Fitting a minibinder to a SipL SPOCS domain-containing protein

A protein surface that mixes acidic side chains with aromatic rings poses two problems at once. Carboxylates give up their water reluctantly unless they find a polar partner, while rings are best covered by something close-fitting and largely nonpolar. The target here, a SipL SPOCS domain-containing protein from Clostridia, presented such a surface to a helical minibinder of 94 residues.

Target sequence: MNSCEYDNCFDEKEKEFFAKFKEVDRVCIGHPKPCITALLEGSVKVEVKDKKVIKHCDGFKLVVKGCKYIKIRYCSNDKCACNKIFEDIFVVPFEKTLEFCGCYMELCDLDVYVDKCSMKKLNSRCVSVESVIHVEPYFEEPKYEYWDDDWDCECKVDSCCKKKK

Starting binder: DRELDAAFFRHAVELYQIAKRELPGSKASAYRLSRVLERLQMFRARGDREQMLDVVDKMFSTLRSLAERVRGHPRARGLVAAMYGIVVAMRRAV

Predicted starting complex, target first:
Amino acid sequence: MNSCEYDNCFDEKEKEFFAKFKEVDRVCIGHPKPCITALLEGSVKVEVKDKKVIKHCDGFKLVVKGCKYIKIRYCSNDKCACNKIFEDIFVVPFEKTLEFCGCYMELCDLDVYVDKCSMKKLNSRCVSVESVIHVEPYFEEPKYEYWDDDWDCECKVDSCCKKKK
Amino acid sequence: DRELDAAFFRHAVELYQIAKRELPGSKASAYRLSRVLERLQMFRARGDREQMLDVVDKMFSTLRSLAERVRGHPRARGLVAAMYGIVVAMRRAV
């Protein structure tokens, strides 16, 4: 309709609080499934199971726990497999802690997704899976005004130390 | 299709504008929408249709919840319906 209204709706940038990290997993096909001749395709999806904000006087932490759902599709020319296509799903937990300096902020939403993944056949039954995972929290100021009586928390934001990734 | 993405995003931005006016304490912003759109386009460019649709479903669920908070506004119900129709069209597109 009107692209000018879209551009006018764009708010000023929020402070970036996201992190990007790599996970490496080894997943192995169990019997009675046949051996892997070739990987055809695969995917990694994540699901957040738990999230917690832990307050500190100098900052706060966000602990995100969840599971990776690793799906592989492969073919086998084992004697009994006759070039059939097979599919396996592996459930692998993950946990990531993000550390923030400054006054506590309320977590209003959290996006966790896999940016990219790669898979490599290691042997006839095992696959190495690399995943790059993004954790994008969205914060807002706390609703309760009791924090207004403690201005020193806001003064510490400038001295915060970002986590190494 | 990119036209569907643009239409969905336009409706989502309008809903955020309504929420910003009607919910004075809200920190809703277009920044999250721009991040979601970038992610949608990334998965679309890679041909990862499953993840693309997953992103859309998740965002629509968030927007539906937001629309409920402003359900008294005359546009809120219509925006949700329009976005739902676009999500359905995205699922039917090959």
């Amino acid at each position: 309709m009107n692209s000018c209204e879209y551009d006018n709706c764009f708010d000023e940038k929020e402070k970036e609080f996201f992190a990007k990290f790599k996970e490496v997993d080894r997943v192995c096909i169990g019997h009675p499934k046949p051996c892997i001749t070739a990987l055809l395709e695969g995917s990694v999806k994540v699901e957040v199971k738990d999230k917690k904000v832990i307050k500190h006087c100098d900052g706060f932490k966000l602990v995100v726990k969840g599971c990776k759902y690793i799906k592989i599709r492969y073919c086998s020319n084992d004697k009994c497999a006759c070039n059939k296509i097979f599919e396996d799903i592996f459930v692998v937990p993950f946990e990531k802690t993000l550390e923030f300096c400054g006054c506590y902020m309320e977590l209003c939403d959290l996006d966790v997704y896999v940016d990219k993944c790669s898979m490599k056949k290691l042997n006839s039954r095992c696959v190495s899976v690399e995943s790059v995972i993004h954790v994008e929290p969205y914060f807002e100021e706390p609703k309760y005004e009791y924090w207004d009586d403690d201005w020193d928390c806001e003064c510490k934001v400038d001295s915060c130390c970002k986590k190494k990734k | 299709d990119r036209e569907l993405d643009a239409a969905f995003f336009r409706h989502a931005v309008e809903l955020y504008q309504i929420a910003k006016r009607e919910l004075p304490g809200s920190k809703a912003s277009a920044y999250r929408l721009s991040r979601v759109l970038e992610r949608l386009q990334m998965f679309r460019a890679r041909g990862d249709r499953e993840q693309m649709l997953d992103v859309v479903d998740k965002m629509f669920s968030t927007l539906r919840s937001l629309a409920e908070r402003v359900r008294g506004h005359p546009r809120a119900r219509g925006l949700v319906a329009a976005m739902y129709g676009i999500v359905v069209a995205m699922r039917r597109a090959v």

All structures and all changes in binding were computed, and none was checked by experiment. Each round tested one mutation on the current lead, which at first was the starting binder.

Round 1 made R46A in binder helix 2, where Arg46 formed a salt bridge with target Asp115 and a hydrogen bond to its backbone. The calculation disfavored the mutation. The variant could not be placed reliably on the target, possibly because alanine can supply neither interaction.

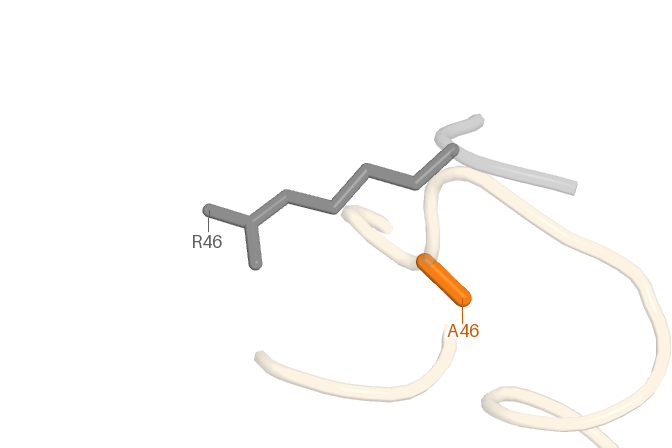
R46A, with the old binder overlaid on the new pose and no target residue near enough to draw; close-ups show the old side chain gray, the new one orange and target residues blue. These views use one predicted model apiece and draw its polar contacts as dashes; the text goes by what most predictions agree on, which may be fewer bonds.

In round 2, R35K changed the helix 2 arginine that paired with target Glu136. The result was a predicted loss, with no dependable binding geometry. Since lysine keeps the charge, arginine's longer reach or broader hydrogen-bonding group may have mattered.

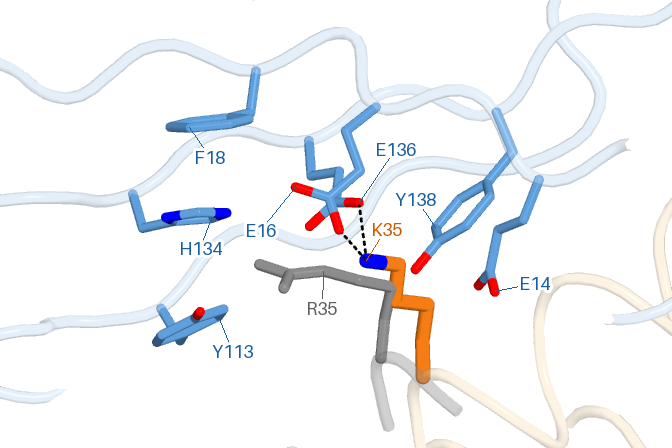
R35K, with target residues including Phe18, Tyr113, Glu136 and Tyr138.

Round 3 tested K58V in helix 3, at a lysine with no consistent target contact. The modelled interaction got weaker, and the binder's placement became uncertain. The contacts did not explain this, though valine removes a positive charge and suits helices poorly.

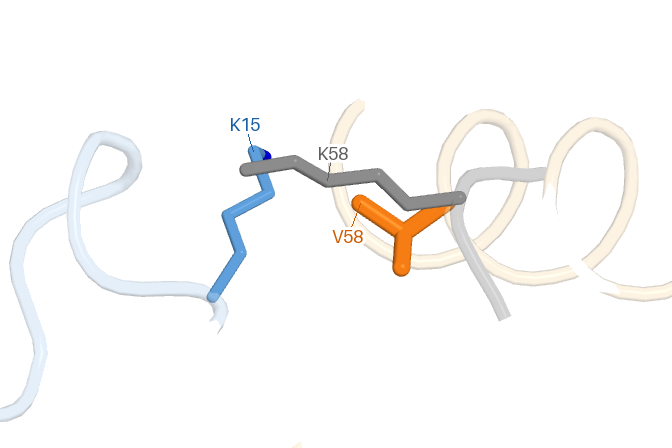
K58V near target Lys15, with the old binder overlaid on the new pose.

Round 4 returned to the partner of target Glu136 with R35M. This was disfavored and gave no well-defined complex. Methionine is long but cannot form a salt bridge; together with the lysine result, this suggested a need for arginine's guanidinium group. The starting binder remained the current lead.

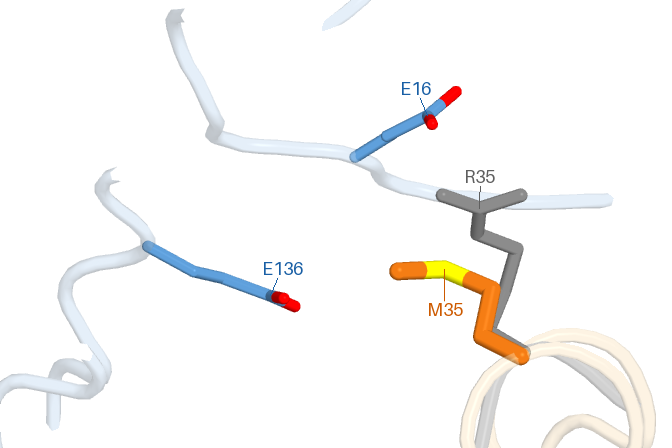
R35M with target Glu16 and Glu136, the old binder superimposed on the new pose.

In round 5, S34F replaced a helix 2 serine that only grazed target Phe10. A large predicted gain followed, and the variant became the current lead. Phe34 lay against target Tyr6 and Phe10, probably covering aromatic surface that serine could not. The binder also shifted: its Tyr16 and Tyr31 reached target Phe10 and its Lys27 paired with target Glu14, while its Glu50 stopped packing against target Lys45.

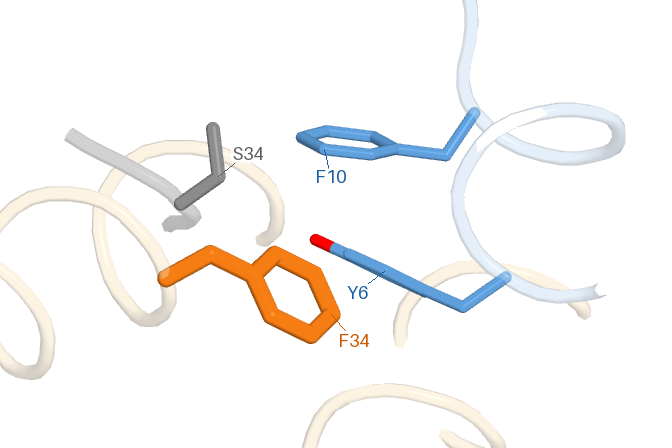
S34F with target Tyr6 and Phe10, the old binder superimposed on the new pose.

Round 6 made Y16M in helix 1, where the tyrosine touched target Phe10 and Glu14 and hydrogen-bonded to the latter. Predicted binding was essentially unchanged, so tyrosine stayed. Met16 contacted target Cys9 and Phe10. Binder Lys27 lost its salt bridge, but a new backbone hydrogen bond between binder Ala28 and target Glu140 may have helped compensate.

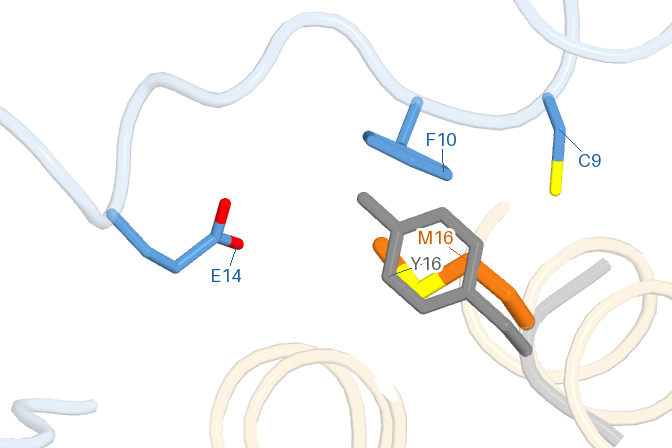
Y16M with target Cys9, Phe10 and Glu14.

Round 7 tested R39M, at a helix 2 arginine that lay against target Asp111 and Tyr113 and formed a salt bridge with the aspartate. The calculation strongly disfavored it and found no reliable pose. Nonpolar length apparently could not replace the charge pair.

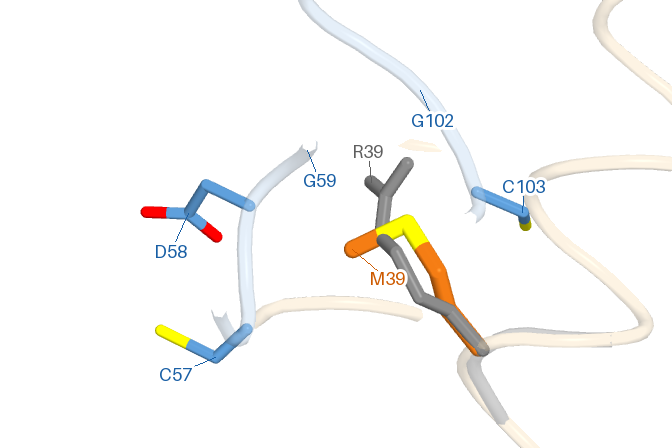
R39M with target Cys57, Asp58 and Cys103, the old binder overlaid on the new pose.

In round 8, Y31W enlarged a helix 2 ring that sat among target Phe10, Glu14, Lys15 and Phe18. The modelled interaction got much weaker. Trp31 kept those neighbors and added target Tyr138, but binder Arg69 lost its salt bridge to target Glu140. The bulkier ring may have disturbed the surrounding fit despite touching more of the target.

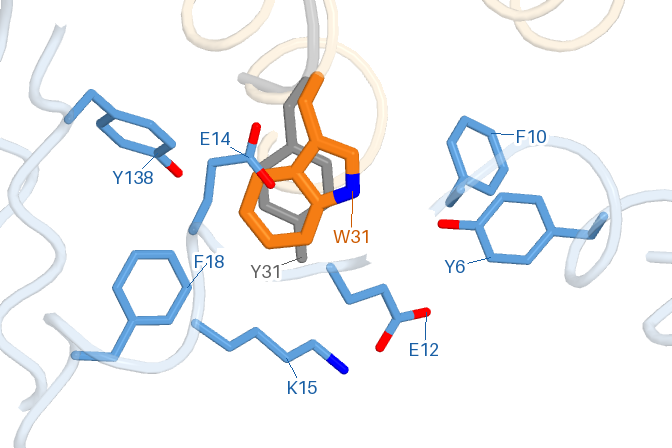
Y31W among target residues including Phe10, Glu14, Lys15, Phe18 and Tyr138.

Round 9 made K27Y in helix 2, replacing the lysine that rested against target Glu14 and paired with its charge. This brought a predicted loss. Tyr27 hydrogen-bonded to target Asp11 and Glu14, but a neutral hydroxyl was probably a poorer match for these acids than a cation.

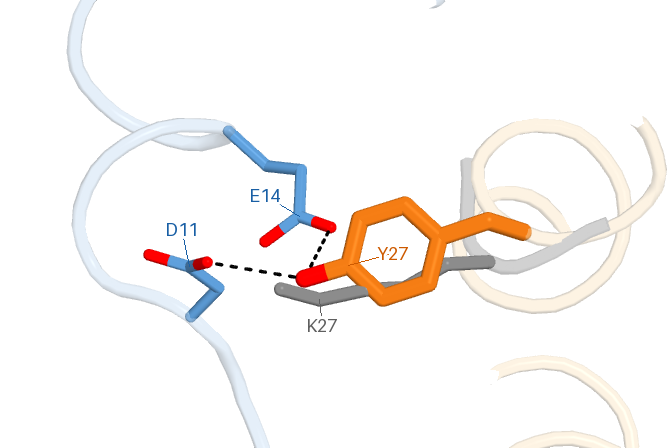
K27Y with target Asp11 and Glu14.

Round 10 tested F43H, at a helix 2 residue that merely brushed target Val114. The predicted loss was large. His43 had no lasting target contact, and packing was lost between binder Arg39 and target Asp111 and between binder Met42 and target Tyr113. Phenylalanine may therefore have helped position its neighbors.

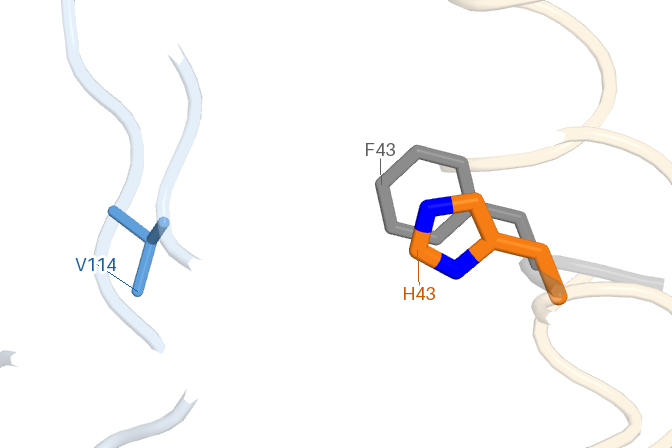
F43H with target Val114.

In round 11, Y31F removed the hydroxyl from the ring that contacted target Phe10, Glu14, Lys15 and Phe18. It was strongly disfavored by the calculation. Phe31 retained only target Phe10 and Glu14, and binder Lys27 lost its salt bridge. Taken with tryptophan, this suggested that the partly polar site suited both tyrosine's size and its hydroxyl.

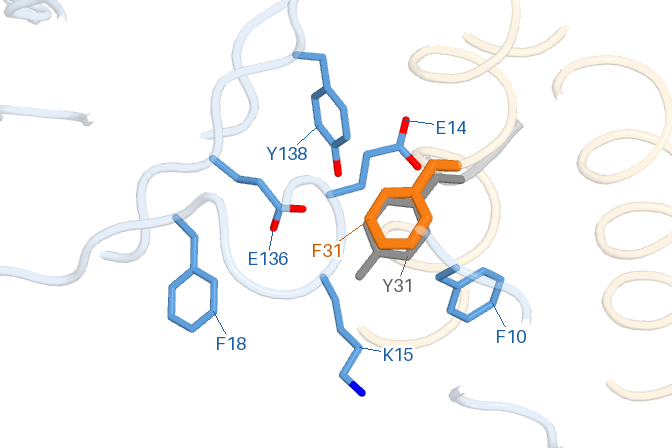
Y31F with target residues including Phe10, Glu14, Lys15 and Phe18.

Round 12 made Q51Y in helix 3, where glutamine lightly touched target Val44. The modelled interaction weakened sharply. Tyr51 leaned on target Lys45, while binder Lys27 lost its pairing with target Glu14 and binder Tyr31 left target Phe18. Accommodating a ring here may have compromised the other end of the interface.

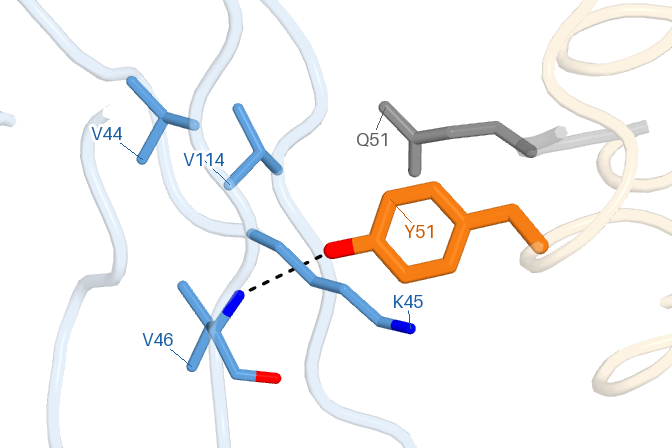
Q51Y with target Val44, Lys45, Val46 and Val114.

Round 13 tested K20L, at a helix 1 lysine without a regular target partner. The calculation favored it, and it joined S34F in the current lead. Leu20 settled against target Cys9, plausibly extending the nonpolar contact beside target Phe10. Binder Tyr31 exchanged its contact with that phenylalanine for packing and a hydrogen bond with target Glu12, and binder Arg35 reached target Tyr138.

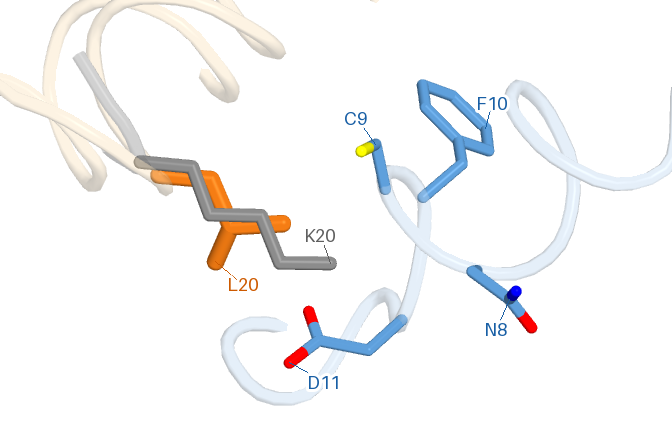
K20L with target Asn8, Cys9, Phe10 and Asp11.

In round 14, F34H changed the binder ring resting on target Phe10. A large predicted loss resulted. His34 still touched that residue, but the binder moved, and its Tyr16 lost contact with target Phe10 and hydrogen bonds to target Asp11 and Glu14. A smaller, more polar ring seemed unable to hold the same arrangement.

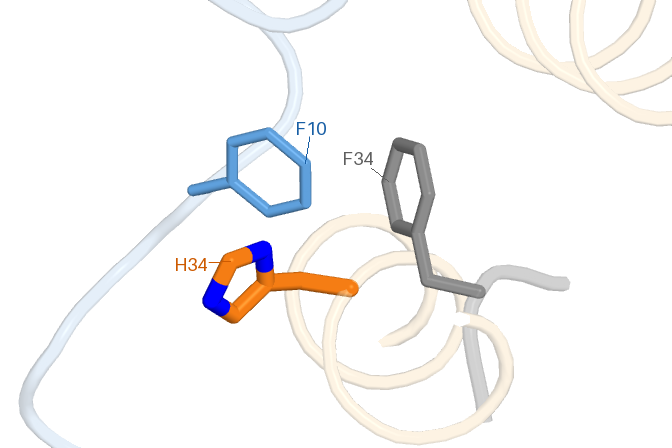
F34H with target Phe10.

Round 15 made G25N in helix 2, at a glycine in marginal contact with target Glu140. The calculation showed no real preference, and glycine was retained. Asn25 remained just as peripheral, which probably explained the indifference.

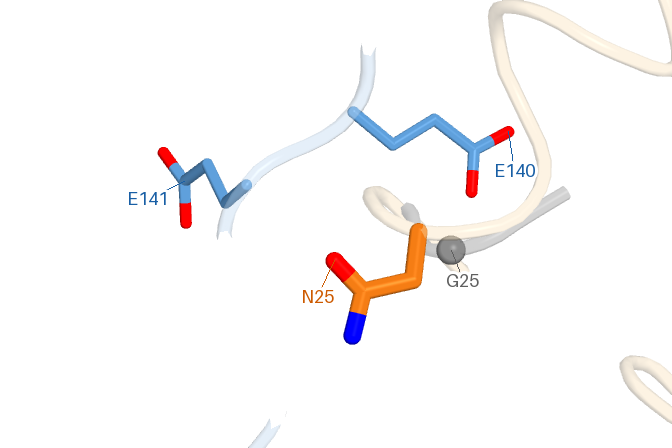
G25N with target Glu140 and Glu141.

Round 16 tested Y16K, where the tyrosine now covered target Cys9 and Phe10 and hydrogen-bonded to target Asp11 and Glu14. The modelled interaction got weaker. Lys16 kept only target Phe10, and binder Lys27 lost its salt bridges to both acids. Since methionine had been tolerated on an earlier lead, this position seemed to prefer a sizeable uncharged side chain.

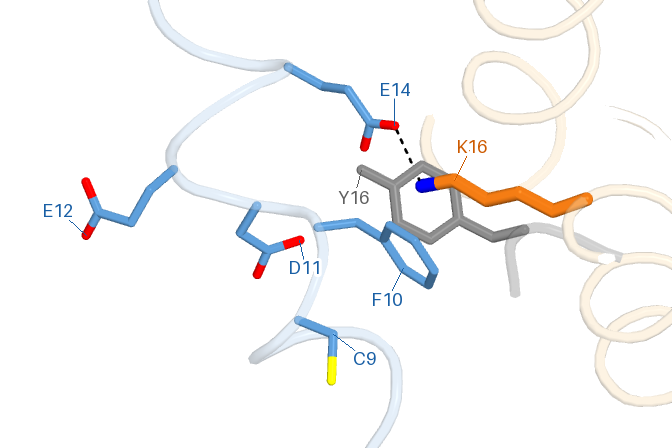
Y16K with target Cys9, Phe10, Asp11, Glu12 and Glu14.

In round 17, F34A reduced the side chain lying on target Phe10 to a methyl group. The calculation strongly disfavored this. Ala34 scarcely reached its partner, the pose shifted, and binder Tyr16 lost the same interactions as with F34H. Serine, histidine and alanine thus all pointed to a need for hydrophobic bulk here.

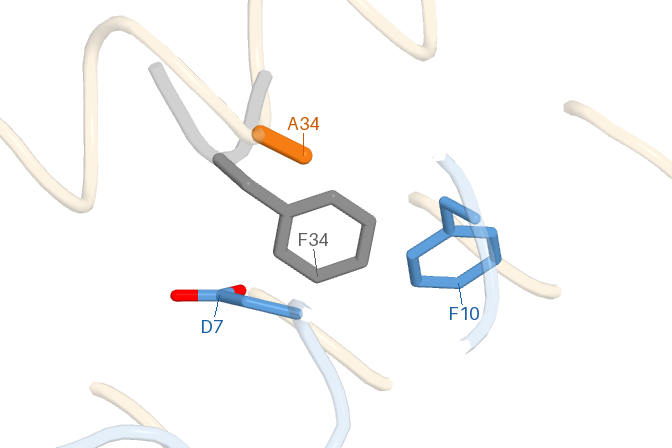
F34A with target Asp7 and Phe10.

Round 18 made R46E, reversing the charge of the residue that held target Asp115 by its side chain and backbone. The outcome was a large predicted loss. Glu46 made only glancing contact with the aspartate, and binder Tyr31 lost its hydrogen bond to target Glu12. Like alanine, glutamate removed arginine's interactions, and it probably added repulsion.

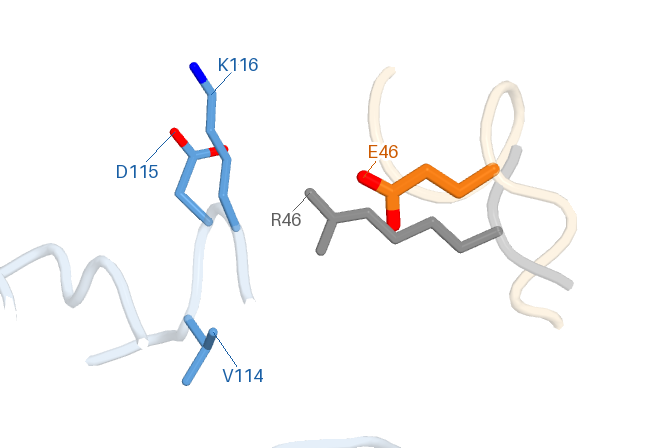
R46E with target Val114, Asp115 and Lys116.

The highest-ranked variant carried S34F and K20L. The calculation strongly favored it over the starting binder and modelled its interface with confidence.

Final binder: DRELDAAFFRHAVELYQIALRELPGSKASAYRLFRVLERLQMFRARGDREQMLDVVDKMFSTLRSLAERVRGHPRARGLVAAMYGIVVAMRRAV

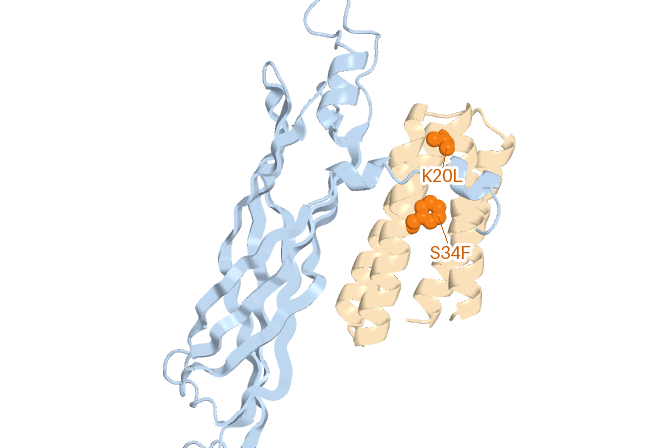
The whole final complex, with the target pale blue, the binder pale orange and binder Leu20 and Phe34 as orange spheres.

For this target, the predictions favored a hydrophobic patch combined with well-placed positive charges. The patch called for a large nonpolar ring at binder position 34 against target Phe10, leucine at 20 against target Cys9, and tyrosine or methionine at 16. At binder position 31, tyrosine was preferred to both tryptophan and phenylalanine. Along helix 2, the calculation favored arginines at 35, 39 and 46, facing target Glu136, Asp111 and Asp115 respectively, and lysine at 27 beside target Asp11 and Glu14.

The predictions argued against neutralizing or reversing those charges, making binder position 34 smaller or more polar, and placing lysine at 16 or tyrosine at 51. They also favored keeping binder Phe43 and Lys58, although both had little direct contact with the target when tested.